# Side-chain swaps in a minibinder against a Streptomyces ketosteroid isomerase family protein

A leucine on a helix of the target, a ketosteroid isomerase family protein from an unclassified Streptomyces, marked the middle of this site. With an alanine and a phenylalanine it formed a small hydrophobic patch amid mostly polar side chains.

Target sequence: MATNPKYHDIGRSFVQQYYALLNGDAHARKSLANFYTADTSLMTFEGQQFVGQRKITERFETLDLRSQHTLTEIDTQPTQEGGVLVVVLGQVKTDDDPPQTFNQTFVLKPSGESFYVQHDIFRIALQS

The starting 64-residue minibinder: QNAYAPFTEEEKERFLETFAEQYKSGELKNFSKEDVRALLKAFVKQGILTEEEAEKLFKELFGQ

Computed backbone of the complex, before any changes:
């Protein structure tokens, strides 16, 4: 299997959709579940692991709806078997609290005509 | 401030075409009509689309 030559567009379009939903209302955040599989998607959030759509979705339900994410940098790479590695650097701000720099990494894997998040790693970066 | 500062104007313009193609091709098959409505509303909030563009795109996808 070869790499996907559209990896750049696929990855950046995914980022546009993902963070728009994450920054949206409760329904928008709930719909993020559509990017994850029932049993194989793996999210690591601040070192804690969540497996599968249900566990991952429960995490979105506990997020502060007043949090807003802005993006600073987006990197994409093709993976073997047609996937896309996506690395995001940005800031998250909740209400009047100081913004925190975050890094988030996704591995998108093809499934038929669509892609799903196979891996998702989120970490707040230390502020200096 | 635009939350999507890393995106070029060309990428923003291509997004409208790409999104419609993704939905019609089945790439977003897990997104219900209401999920798409929430996404387009979120795009308007983030400044990626105007209200008019979002309404036009929604009608294109589900329209009558």
């Amino acid at each position: 299997m070869a790499t996907n030559p559209k990896y750049h567009d696929i990855g950046r379009s995914f980022v546009q959709q993902y963070y728009a939903l994450l920054n949206g209302d409760a329904h928008a955040r709930k719909s993020l579940a559509n990017f994850y599989t029932a049993d194989t998607s793996l999210m690591t959030f601040e070192g804690q692991q969540f497996v599968g759509q249900r566990k991952i979705t429960e995490r979105f339900e506990t997020l502060d709806l007043r949090s807003q994410h802005t993006l600073t940098e987006i990197d994409t790479q093709p993976t073997q078997e047609g996937g896309v590695l996506v690395v995001v650097l940005g800031q998250v701000k909740t209400d009047d609290d100081p913004p925190q720099t975050f890094n988030q990494t996704f591995v998108l894997k093809p499934s038929g005509e669509s892609f799903y998040v196979q891996h998702d790693i989120f970490r707040i970066a230390l502020q200096s | 401030q635009n939350a999507y500062a890393p995106f070029t104007e060309e990428e923003k313009e291509r997004f409208l075409e790409t999104f419609a193609e993704q939905y019609k091709s089945g790439e977003l098959k897990n997104f219900s009509k209401e999920d798409v409505r929430a996404l387009l509303k979120a795009f308007v909030k983030q400044g990626i689309l105007t209200e008019e563009e979002a309404e036009k795109l929604f009608k294109e996808l589900f329209g009558q």

The binder's first helix lay along target D9, R12, S13, Q16 and Q17, and its second covered target A20, L21 and H27. The loop between them reached target N34, F35, E113 and S114. All structures and binding changes described here were computed predictions, not experimental observations.

## F19->V + E27->Q + L28->F + F31->W

Predicted binding was far stronger with F19->V + E27->Q + L28->F + F31->W, and this candidate became the working design. Binder E27 had rested against target E113 and S114, whereas Q27 made backbone hydrogen bonds with target S114 and F115. The neutral amide may also have relieved repulsion between the glutamates.

Binder W31 covered target L21, N34 and F35 as F31 had, with a larger ring. V19 largely withdrew from target Q17, which F28, like L28, only grazed. No swap could be credited alone.

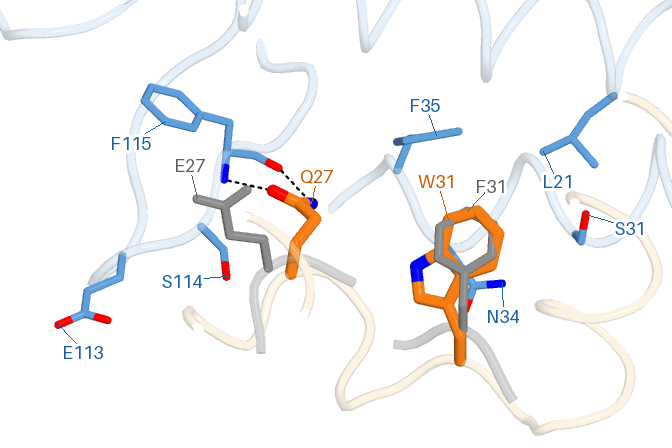
Binder F31->W and E27->Q near target L21, N34, F35 and E113 to F115, with old side chains gray, new ones orange and target residues blue. Throughout, dashed lines are the polar contacts of just the one model drawn; some don't hold up in repeat predictions, and the text doesn't count them.

## F15->W + E21->Y + A42->S

F15->W + E21->Y + A42->S ranked lower and was dropped. Binder W15 traded packing against target Q16 for a hydrogen bond, S42 bonded to the backbone of target A20, and Y21 stayed peripheral. The new bonds may not have repaid the cost of stripping water from polar groups.

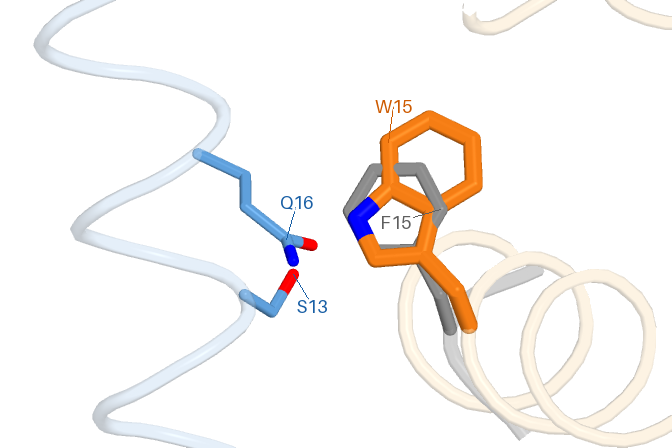
Binder F15->W beside target S13 and Q16.

## R14->Y + Q27->K

With R14->Y + Q27->K, predicted affinity fell steeply. Binder R14 had formed a salt bridge with target D9, which tyrosine could not reproduce, and Q27 had bonded to target S114 and F115. The candidate could not be placed reliably on the target, so its contacts remained unknown.

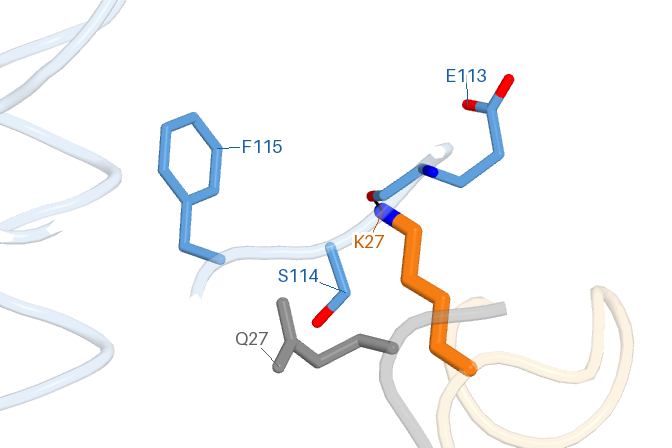
Binder Q27->K with target E113, S114 and F115.

## F15->T + G26->Y + F43->W

The candidate carrying F15->T + G26->Y + F43->W ranked far lower. Binder Y26 lost glycine's backbone hydrogen bond to target S114, and neighbouring Q27 lost its bond to target F115, suggesting that the loop needed glycine's conformational freedom. Binder T15 kept its packing and added a bond to target Q16, while W43 still lay against target Q17 and A20.

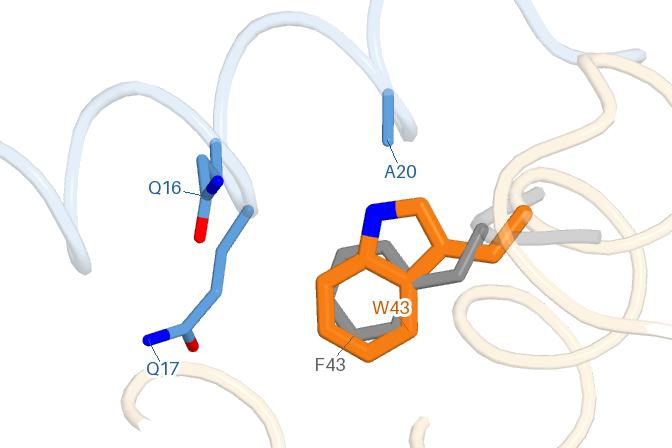
Binder F43->W near target Q16, Q17 and A20.

## F7->Y + I48->L

Predicted affinity rose with F7->Y + I48->L, and both swaps entered the working design. Target Q16 effectively changed partners: binder F7 had leaned on it and Y7 only brushed it, while L48 settled against it where I48 had hardly reached. Leucine's different branching may have fitted the glutamine's methylene groups better, though neither swap was tested alone.

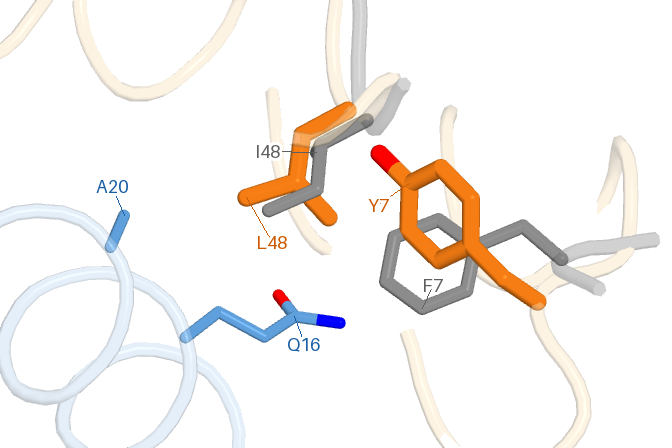
Binder I48->L and F7->Y with target Q16 and A20.

## A3->N + A5->Q + S25->A

A3->N + A5->Q + S25->A weakened predicted binding and was set aside. Binder N3 gained a backbone hydrogen bond with target L71, as did A25 with target S114, while binder positions 4 and 5 lost touch with target T72. These mixed changes did not explain the decline.

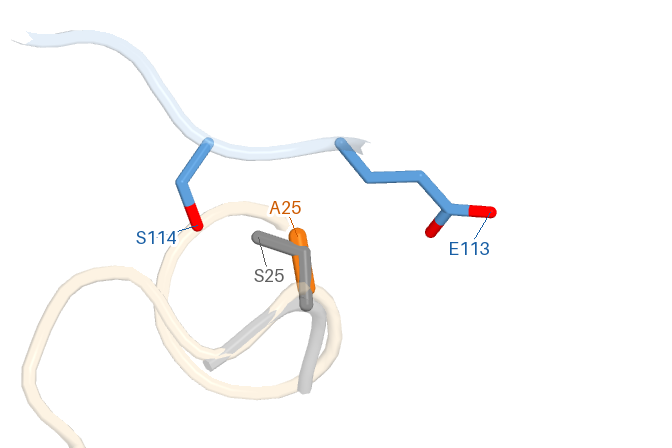
Binder S25->A beside target E113 and S114.

## Q22->M + N30->K

Predicted binding was much weaker after Q22->M + N30->K. Binder Q22 had hydrogen-bonded to target Q17, and methionine, lacking the amide, merely skimmed it. Binder K30 was as marginal against target N34 as N30 had been. The lost bond was a plausible cause, but an effect of lysine on the loop remained possible.

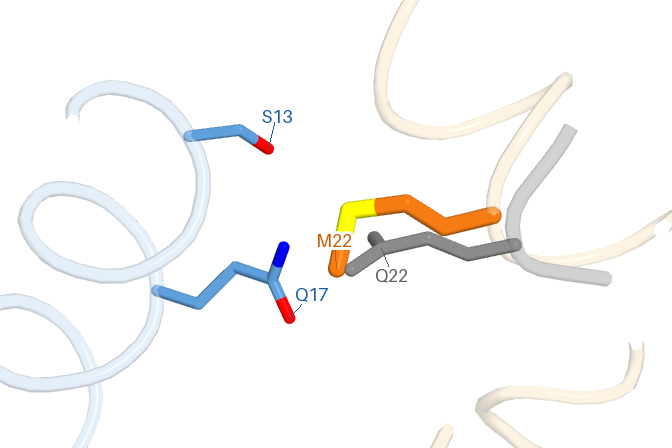
Binder Q22->M with target S13 and Q17.

## A5->Q + F15->Y + S25->A

The combination A5->Q + F15->Y + S25->A ranked below the working design. Binder F15 had spanned target S13 and Q16, but Y15 kept only S13, perhaps because its hydroxyl was awkward to accommodate. Binder A25 stayed against target E113, and Q5 found no lasting partner.

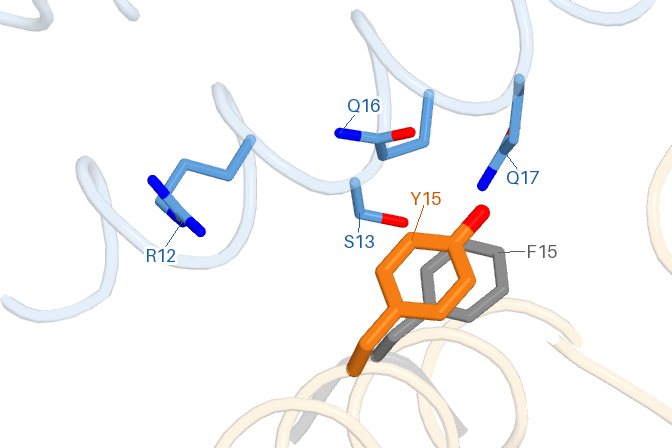
Binder F15->Y among target R12, S13, Q16 and Q17.

## A5->Q + F15->Y + N30->K

A large fall in predicted affinity followed A5->Q + F15->Y + N30->K. This time binder Y15 kept target Q16 and lost S13, while binder S25 left target E113. The steeper fall than in the preceding candidate cast suspicion on binder K30, although its faint contact with target N34 offered no mechanism.

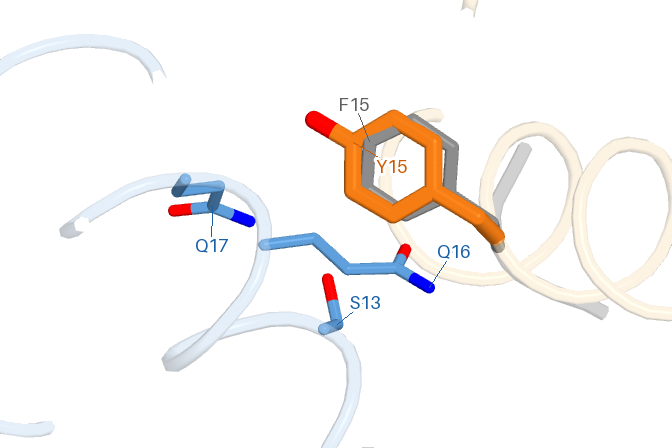
Binder F15->Y near target S13, Q16 and Q17.

## A3->N + K12->Q + Q22->M

A3->N + K12->Q + Q22->M ranked far lower. Binder N3 picked up target H69 and T70, and binder position 12 remained outside the interface. M22 again gave up the hydrogen bond to target Q17, strengthening the case for an amide there.

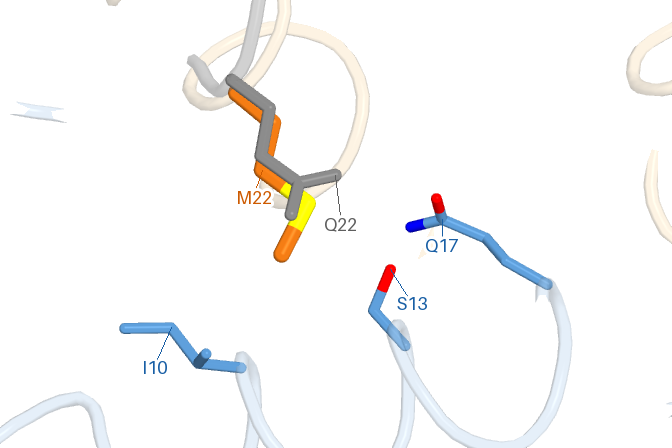
Binder Q22->M beside target I10, S13 and Q17.

## Y4->Q + T18->V + G26->A + D35->G

Predicted binding weakened sharply with Y4->Q + T18->V + G26->A + D35->G. Binder D35 had hydrogen-bonded to target H27, S31 and N34, and glycine abolished that network, probably also destabilizing the helix. Elsewhere on the binder, position 4 shifted from target T72 to T70, V18 added contact with target D9, and A26 still only grazed target S114.

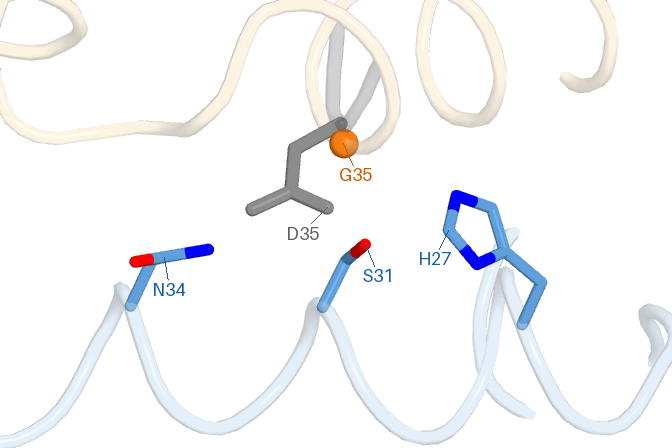
Binder D35->G with target H27, S31 and N34.

## Y4->K + S25->A

Y4->K + S25->A lowered predicted affinity. Binder K4 lay against target L71 rather than T72, and A25 remained on target E113. Binder A42 and L48 lost their packing against target L21 and Q16 respectively, so the cost may have come from a shift in how the binder sat.

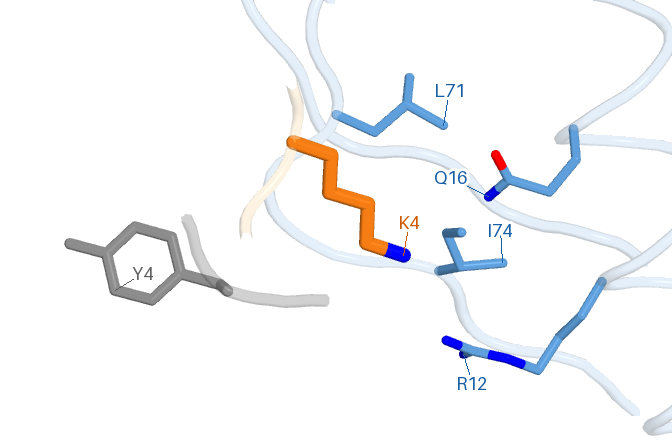
Binder Y4->K near target R12, Q16, L71 and I74, with the old binder overlaid on the new pose.

## Q1->R + A3->D + Y4->W

The candidate with Q1->R + A3->D + Y4->W ranked lower. Binder W4 covered target T70 and L71 in place of T72, D3 brushed the same pair, and R1 stayed free. The contacts gave no clear reason for the loss.

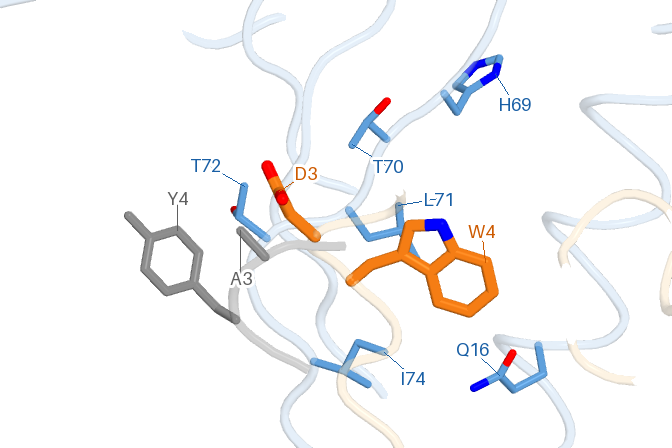
Binder Y4->W and A3->D near target H69 to T72, with the old binder overlaid on the new pose.

## A5->P + Q27->F + N30->G

After A5->P + Q27->F + N30->G, predicted binding was far weaker. Binder F27 still rested on target S114, but the hydrogen bonds to S114 and F115 were gone, and a phenyl ring probably made a poor partner for that backbone. Binder P5 and G30 hardly met the target, though both could have altered loop geometry.

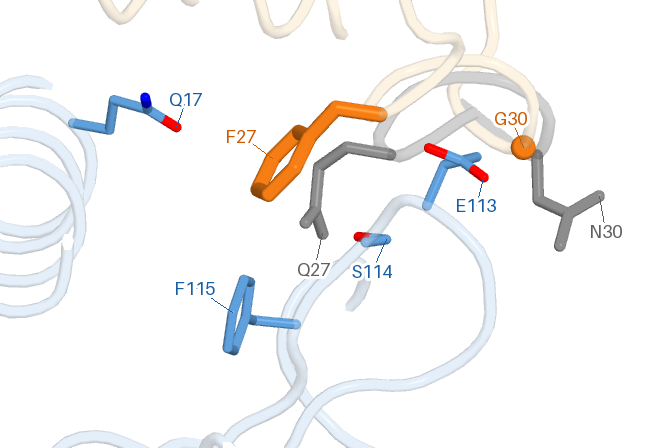
Binder Q27->F and N30->G with target Q17 and E113 to F115.

## S25->A + F43->S + L49->M

S25->A + F43->S + L49->M ranked higher and became the working design. Binder A25 kept its contact with target E113 and added a backbone hydrogen bond to target S114. S43 surrendered phenylalanine's packing against target Q17 and A20, binder F15 extended onto Q17, and M49 made no persistent contact.

Alanine generally favors a helix, but S25->A had also appeared in three lower-ranked candidates, once with the same bond. The gain could only be assigned to the combination, and the contacts did not fully explain it.

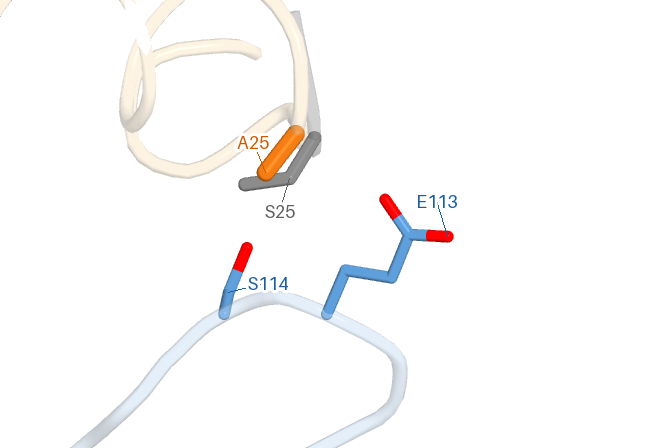
Binder S25->A next to target E113 and S114.

## F15->Y + G26->N + Q27->Y + L39->I

Predicted affinity dropped greatly with F15->Y + G26->N + Q27->Y + L39->I. Binder Y15 and I39 preserved their predecessors' contacts, which pointed toward the loop swaps. N26 remained marginal, Y27 kept the backbone bond to target S114 but lost the bond to F115, and nearby binder A25 let go of target E113 and S114.

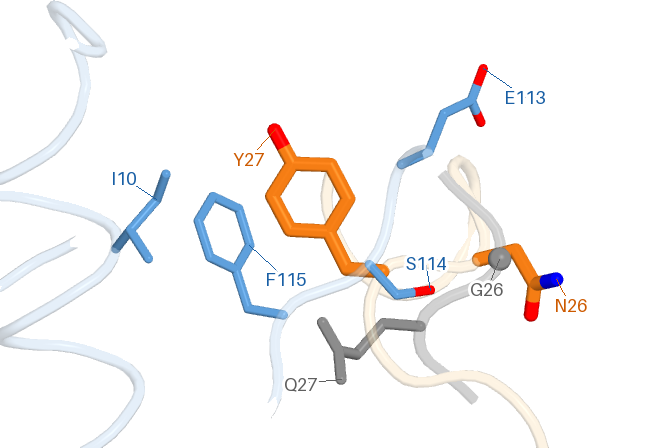
Binder Q27->Y and G26->N near target I10 and E113 to F115.

## E11->D + Q27->F + K41->E + L48->R

E11->D + Q27->F + K41->E + L48->R ranked far below the working design. Binder D11 retained the salt bridge with target R12, but F27 again offered packing without hydrogen bonds. Binder R48 moved from target Q16 to A20, and E41 lost lysine's slight contact with target D25, possibly through charge repulsion.

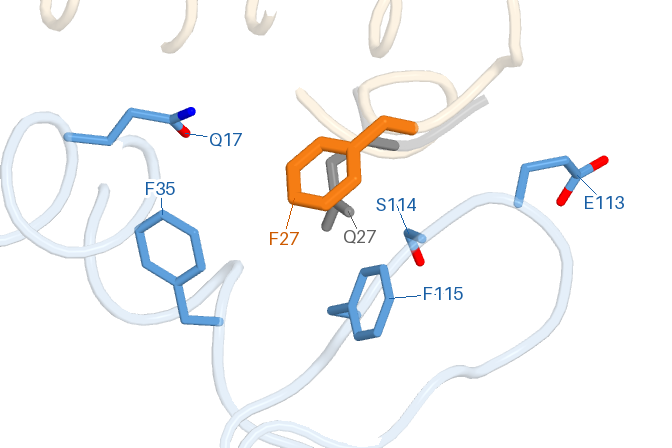
Binder Q27->F with target Q17, F35 and E113 to F115.

## The design carried forward

The best design overall combined F7->Y + F19->V + S25->A + E27->Q + L28->F + F31->W + F43->S + I48->L + L49->M. It ranked far above the start, and its interface was predicted with confidence.

Final sequence: QNAYAPYTEEEKERFLETVAEQYKAGQFKNWSKEDVRALLKASVKQGLMTEEEAEKLFKELFGQ

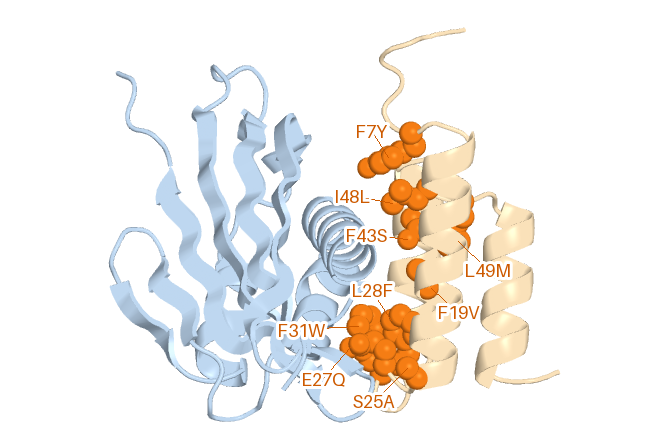
The whole final complex, with the target pale blue, the binder pale orange and side chains that differ from the start as orange spheres.

## What this target wanted

The predictions favored a hydrophobic centre, with binder W31, L39 and A42 around target L21, and F15 and L48 against target Q16. Around it they favored matched polar groups: amides at binder 22 and 27 for target Q17 and the S114 and F115 backbone, and a carboxylate at binder 35 for target H27 and N34. Binder E11, R14 and E21 supplied opposite charges to target R12, D9 and K6.

Because swaps came in groups, the cautions were inferences. On the binder, the predictions argued against an aromatic or lysine at 27, methionine at 22, glycine at 35, and the replacements tried for Y4, F15, G26 and N30. They favored preserving the central packing and its surrounding hydrogen bonds over adding contacts at the binder's N terminus.